The target is a PARP-type domain-containing protein from Bacillus, or possibly one domain of it: MTEIYNRKSLKTRKEQTCLGCLEIIPSGSDAVNNTGKSEYEFYDYYLHMECHEFLKQHSEYLEEGVWDGCVNDIKLEMEKEKNLYIL

The starting design is a 74-residue minibinder: SPVVPVDEIERNFERIINKEVDSEETRRLMLSDFREFLRSVVRETGEETVSVEDALSEMRRIRRKYAEGKRFIH

Folding the sequences together gives this model.
């Protein structure tokens, strides 16, 4: 199946909400925009530059894809996992 | 890669979901899925241990599977 995907770095033209941390990306800010069509849905979302880099570094948490607040959730999971397998 | 006894990691997962998941039915399904995963690992390897990485990966998959109200973008 052919998927259409576009990821671009840009300066925002208006306030956007970062998918990763759910905080505001101010107008005129550097951000990453992801648009496309996956198998069953169209998507269009923004990320802070640092949230984008965080998700790249922790892609093992993203096997099922990204979701709203995923940066926050992954950070919490990482903290809990630090203590889990030591046991 | 470090390994952990399957009984130990099962108890740890149960402890985690008891703190994080309110629905008893959902907790039951999550634990059942994790137990089946562990049984399949033991069957395949013949050892009562699982790699920590594999266990954590499966825990994440189960959390995603039972995440209510989350929409995943692949």
């Amino acid at each position: 199946m052919t998927e259409i995907y576009n990821r671009k770095s840009l300066k925002t033209r208006k306030e956007q909400t970062c998918l990763g941390c759910l905080e505001i990306i101010p107008s005129g800010s550097d951000a990453v925009n992801n648009t496309g069509k996956s198998e069953y849905e169209f998507y269009d979302y923004y990320l802070h530059m640092e949230c984008h880099e965080f998700l790249k570094q922790h892609s093992e948490y993203l096997e099922e894809g990204v979701w709203d607040g995923c940066v926050n959730d992954i950070k919490l999971e990482m903290e809990k996992e630090k203590n889990l397998y030591i046991l | 890669s470090p390994v952990v006894p399957v009984d130990e990691i099962e108890r740890n997962f149960e402890r985690i979901i008891n703190k994080e998941v309110d629905s008893e039915e959902t907790r039951r399904l999550m634990l059942s899925d994790f137990r089946e995963f562990l049984r399949s690992v033991v069957r395949e390897t013949g050892e009562e241990t699982v790699s920590v990485e594999d266990a954590l990966s499966e825990m994440r998959r189960i959390r995603r599977k039972y995440a209510e109200g989350k929409r995943f973008i692949h």

The site mixes charged residues with aromatic and aliphatic ones. Binder helix 1 lies against target Lys80 and Leu84, while helix 3 meets target Tyr61, Glu77 and Glu81. The binder's C-terminal loop runs past target Glu64, Val66 and Trp67 to reach Tyr43 and Tyr45. All structures and outcomes described here are computed, and none has been tested by experiment.

## Variant 1: E8T

Binder Glu8, in helix 1, only grazes target Leu87. Under E8T, predicted binding is essentially unaffected, and the edit is not kept. Threonine finds no steady partner, suggesting that the original contact contributes little.

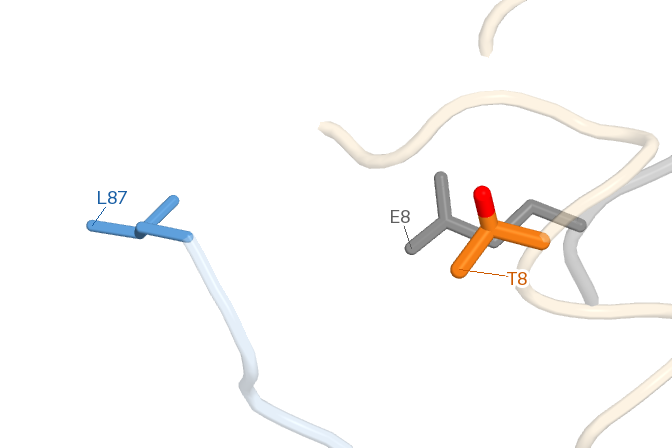
E8T near target Leu87, with the old side chain gray, the new one orange and the target blue. In every panel, a dashed line is a polar contact in that particular model; the text follows the consensus of the predictions, so the two can differ.

## Variant 2: F72L

Binder Phe72, in the terminal loop, rests against target Glu64 and Trp67. Predicted affinity falls with F72L. The variant cannot be placed confidently, but leucine probably fails to replace the ring's broad, flat packing surface.

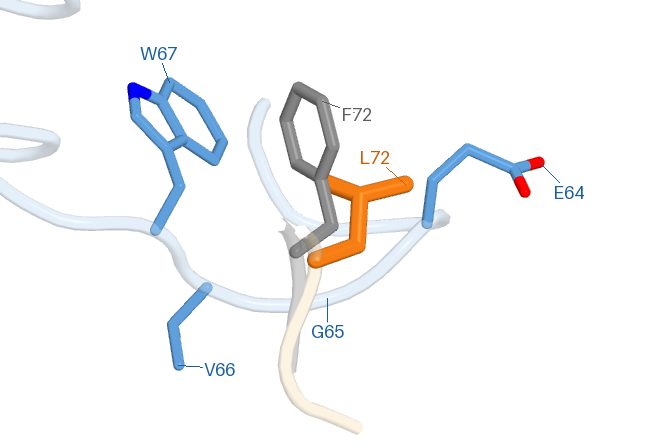
F72L beside target Glu64, Gly65, Val66 and Trp67.

## Variant 3: E8L

E8L puts a hydrophobic side chain where binder Glu8 brushes target Leu87. Our calculations indicate that it is roughly neutral toward complex formation, and it is set aside. Leucine does settle against Leu87, apparently to little benefit.

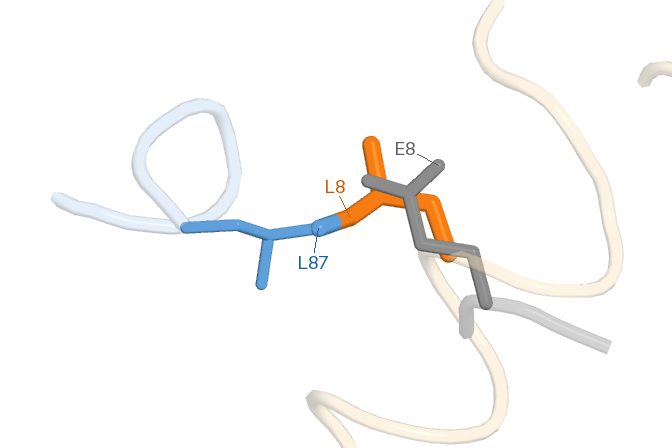
E8L near target Leu87.

## Variant 4: E20N

Binder Glu20, in helix 1, lies against target Lys80 and forms a salt bridge with it. Under E20N, predicted binding is worse. No reliable pose emerges, but the shorter, neutral asparagine presumably forfeits the charge pairing.

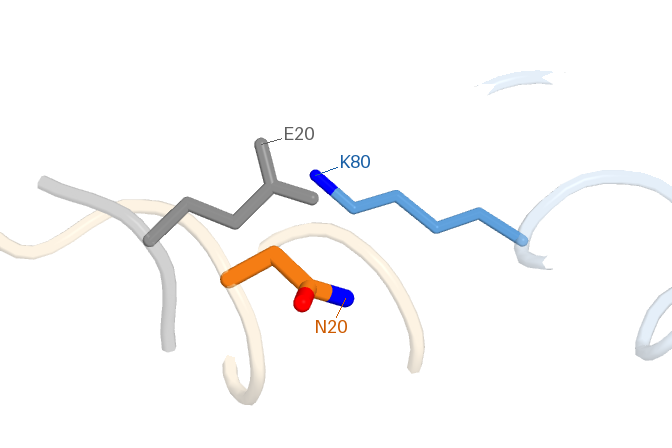
E20N near target Lys80.

## Variant 5: L56Y

Binder Leu56, in helix 3, sits against target Glu81. With L56Y, computed affinity goes down. The variant's placement is uncertain, though a rigid, bulky ring may fit poorly in the space that leucine occupies.

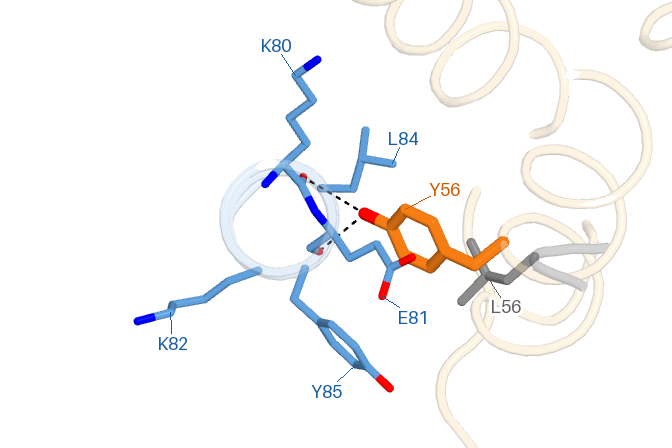
L56Y among target Lys80, Glu81, Lys82, Leu84 and Tyr85.

## Variant 6: E20V

E20V replaces binder Glu20, the partner of target Lys80, with a branched hydrocarbon. Our calculations indicate that it strongly disfavors complex formation, and they yield no dependable pose. Like asparagine, valine lacks the charge, and its inability to form side-chain hydrogen bonds may explain the larger penalty.

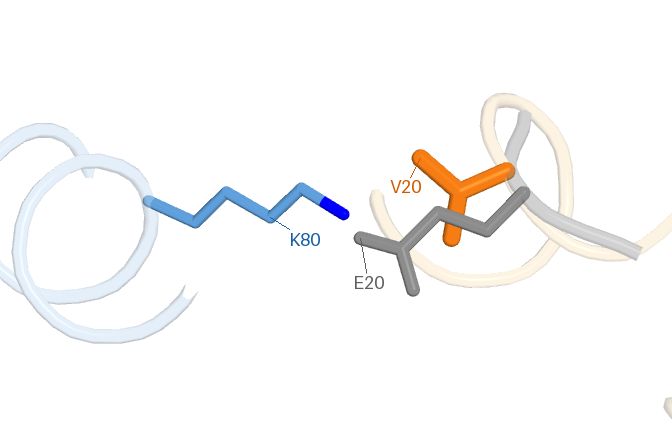
E20V near target Lys80.

## Variant 7: S57R

Binder Ser57, in helix 3, scarcely reaches target Glu63. Under S57R, predicted binding is better, and this becomes the best design so far. Arginine lies along Glu63 and forms a salt bridge, so its length and positive charge probably both help.

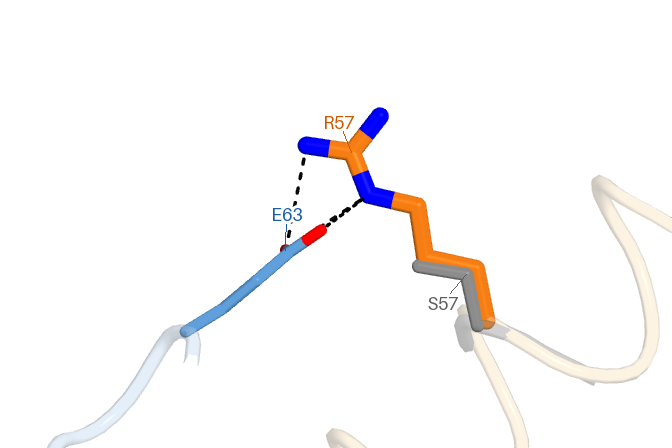
S57R near target Glu63.

## Variant 8: R60L

Binder Arg60, in helix 3, leans on target Tyr61 and forms a salt bridge with Glu81. Predicted affinity drops sharply with R60L. The new contacts are uncertain, but the likely cause is the loss of a positive charge facing an acidic surface.

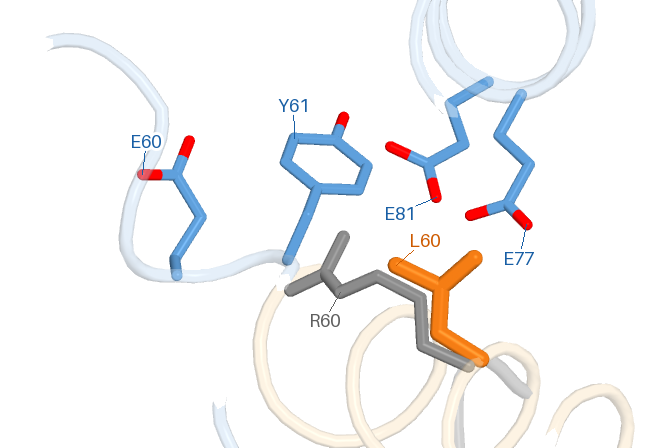
R60L laid onto the earlier design's pose, with target Glu60, Tyr61, Glu77 and Glu81.

## Variant 9: K19E

K19E reverses the charge of binder Lys19, a helix 1 residue with no lasting target contact. Our calculations indicate that it favors complex formation, and it joins S57R in the best design so far. Glutamate only brushes target Lys80, so contacts alone do not explain the gain. Longer-range attraction may be replacing repulsion.

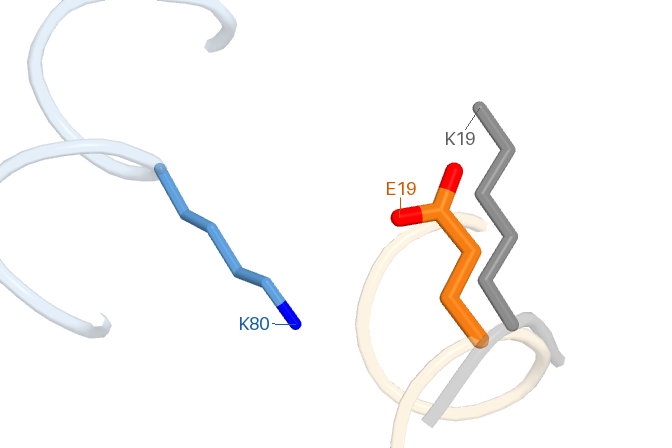
K19E near target Lys80.

## Variant 10: F72Y

F72Y adds a hydroxyl to the binder ring that meets target Glu64 and Trp67. Under this edit, modelled binding is worse. Tyrosine keeps both contacts, while binder Arg57 loses its packing against target Glu63. The hydroxyl may be awkward to accommodate, although the local contacts reveal no cause.

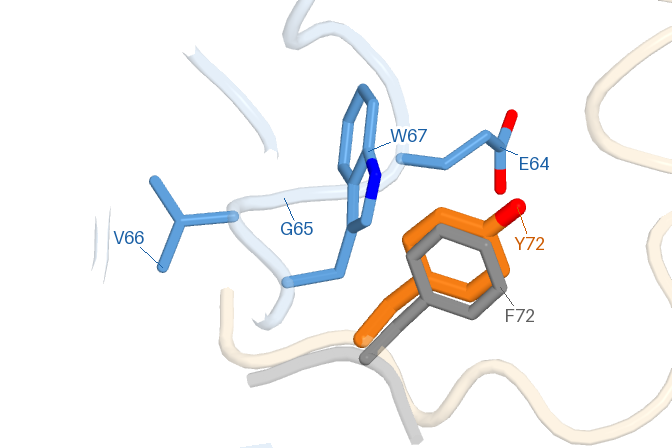
F72Y beside target Glu64, Gly65, Val66 and Trp67.

## Variant 11: I9L

Binder Ile9, in helix 1, touches target Leu84 in the starting design but has no steady partner in the best design so far. Predicted affinity stays about level with I9L, which is not retained. Binder Leu9 and Leu56 gain packing with target Leu84, and binder Glu8 with target Leu87. Binder Ile16 and Arg57 lose packing, so the changes may cancel.

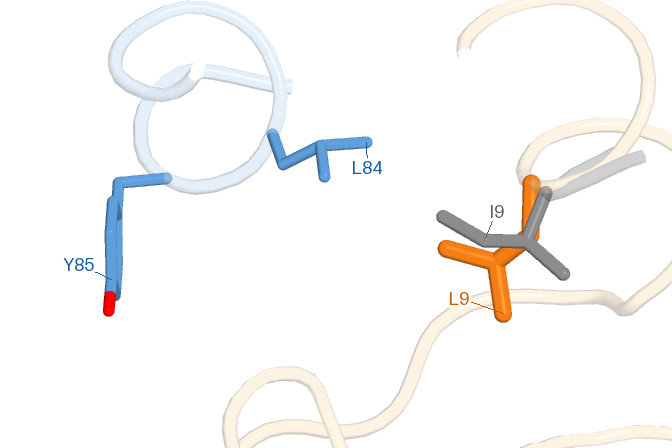
I9L near target Leu84 and Tyr85.

## Variant 12: N12A

Binder Asn12, in helix 1, rests on target Leu84. Our calculations indicate that N12A is about neutral toward complex formation, so asparagine stays. Alanine hardly reaches Leu84, and binder Ile16 loses it. New packing by binder Ile9 and Val4, on target Leu84 and Leu87 respectively, may compensate.

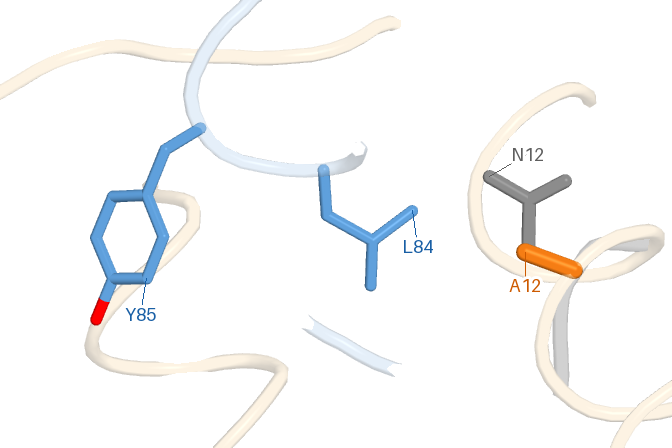
N12A near target Leu84 and Tyr85.

## Variant 13: I9H

I9H puts a polar ring in place of binder Ile9, which lacks a steady contact. Under this edit, predicted binding is better, and it is carried forward with S57R and K19E. Histidine both hydrogen-bonds to target Tyr85 and lies against it, and binder Val4 joins the packing. These gains appear to outweigh the loss of a salt bridge (binder Arg63 to target Glu77) and a hydrogen bond (binder His74 to the backbone of target Glu64).

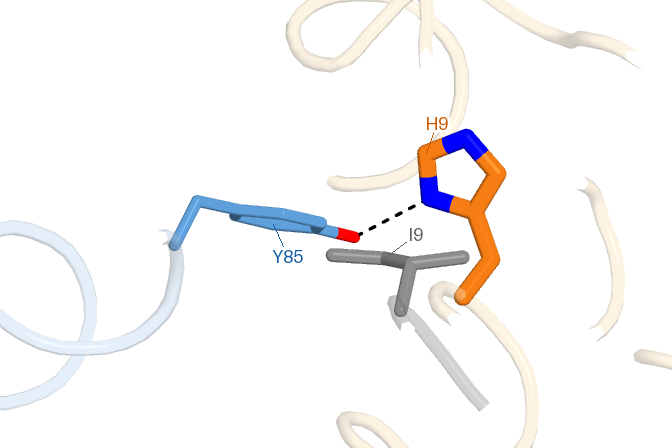
I9H near target Tyr85.

## Variant 14: R60Y

R60Y substitutes a neutral aromatic for binder Arg60, which engages target Tyr61 and Glu81. Computed affinity falls steeply. Tyrosine contacts target Tyr61 and Glu77 but cannot keep the salt bridge to Glu81, and binder Arg57 and Ile16 lose their partners. Together with R60L, this suggests that packing cannot substitute for charge here.

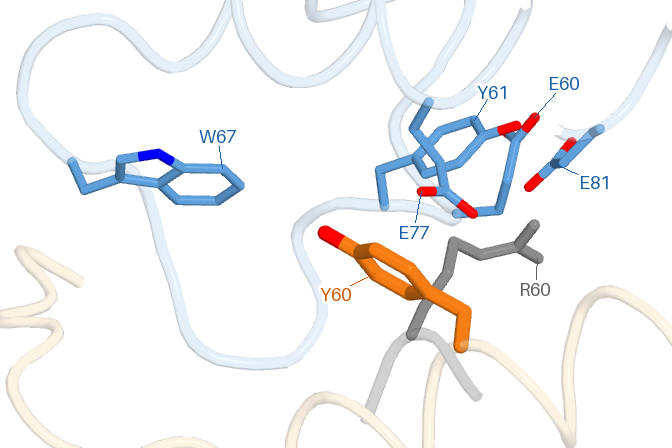
R60Y among target Glu60, Tyr61, Trp67, Glu77 and Glu81.

## Variant 15: I16Y

Binder Ile16, in helix 1, makes a hydrophobic contact with target Leu84. Our calculations indicate that I16Y strongly disfavors complex formation. Tyrosine keeps that contact and hydrogen-bonds to target Glu77, but binder Arg57 leaves target Glu63, and binder Arg64 loses its hydrogen bond to the backbone of target Tyr61. The larger ring may shift how helix 3 sits on the target.

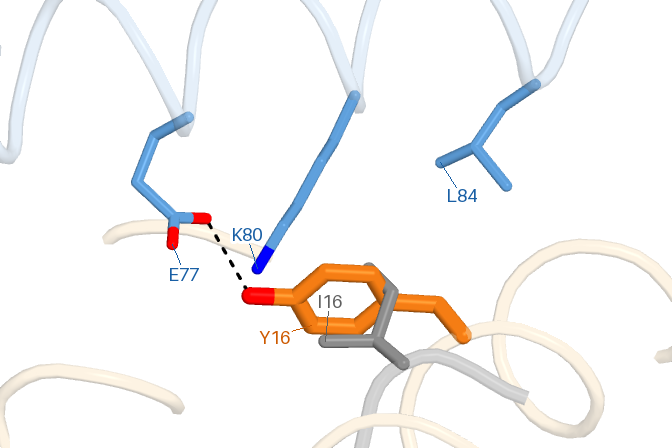
I16Y among target Glu77, Lys80 and Leu84.

## Variant 16: E8D

E8D shortens binder Glu8, which now lies against target Tyr85. Under this edit, predicted binding is little changed, and glutamate stays. Aspartate holds no steady contact, again suggesting that this position matters little.

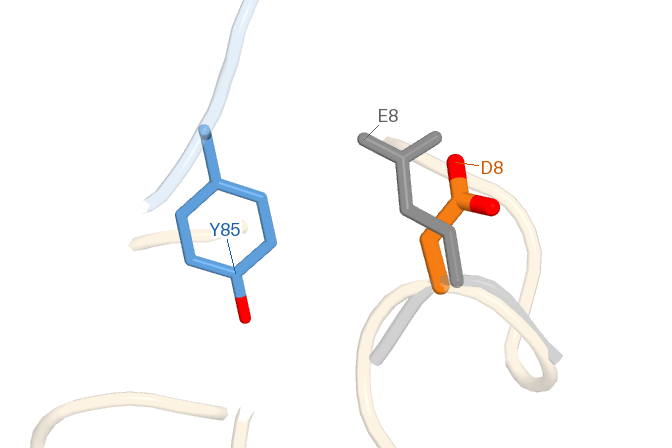
E8D near target Tyr85.

## Variant 17: I73S

Binder Ile73, in the terminal loop, nestles among target Tyr43, Tyr45 and Val66, and its backbone hydrogen-bonds to that of Val66. Predicted affinity is far lower with I73S. Serine instead hydrogen-bonds to target Glu3 and Tyr43, touches Tyr5, and bonds through its backbone to Tyr45, while binder Arg57 loses target Glu63. The polar contacts probably cannot repay the lost hydrophobic packing and backbone pairing.

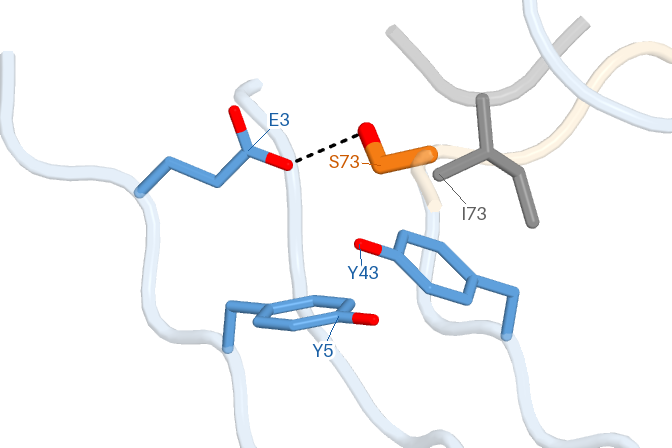
I73S with the old binder laid onto the new pose, near target Glu3, Tyr5 and Tyr43.

## Variant 18: H9A

H9A removes the binder ring that touches and hydrogen-bonds to target Tyr85. Our calculations indicate that it disfavors complex formation. Alanine has no lasting contact, and binder Asn12 loses its hydrogen bond to the backbone of target Leu84. Histidine therefore seems to offer an interaction that alanine, leucine and isoleucine do not.

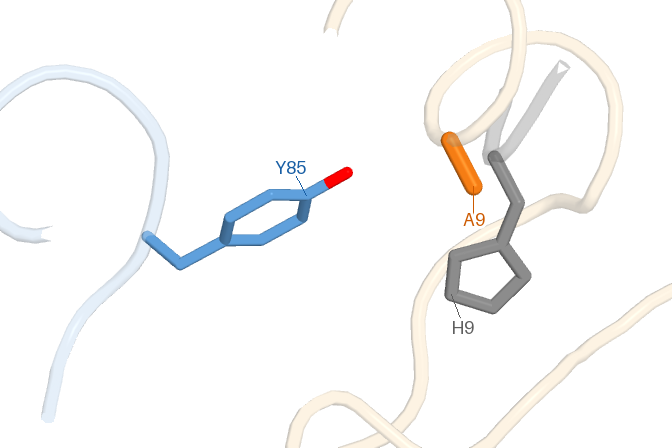
H9A near target Tyr85.

## What the predictions favor

The best design overall carries I9H, K19E and S57R, and is predicted to bind far better than the start, with a confidently modelled interface. Its sequence is: SPVVPVDEHERNFERIINEEVDSEETRRLMLSDFREFLRSVVRETGEETVSVEDALREMRRIRRKYAEGKRFIH

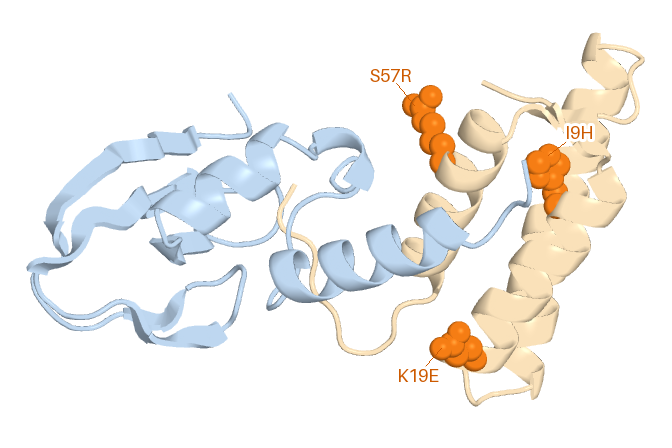
The final complex, with the target pale blue, the binder pale orange and the side chains from I9H, K19E and S57R as orange spheres.

The predictions favor charges matched to each part of the site. On binder helix 3, Arg57 pairs with target Glu63 and Arg60 with target Glu81. Binder Arg63 and Arg64 also form salt bridges, though no variant tests them. On helix 1, glutamates are preferred at positions 19 and 20, near target Lys80.

For packing, the predictions favor binder Phe72 against target Trp67, a hydrophobic Ile73 among target Tyr43, Tyr45 and Val66, and a hydrogen-bonding His9 at target Tyr85. Binder positions 16 and 56 do better with aliphatic side chains, while 8 and 12 tolerate the edits tried. The binder edits to avoid are those that neutralize Glu20 or Arg60, put tyrosine at 16, 56 or 72, remove the ring at 9 or 72, or make 73 small and polar.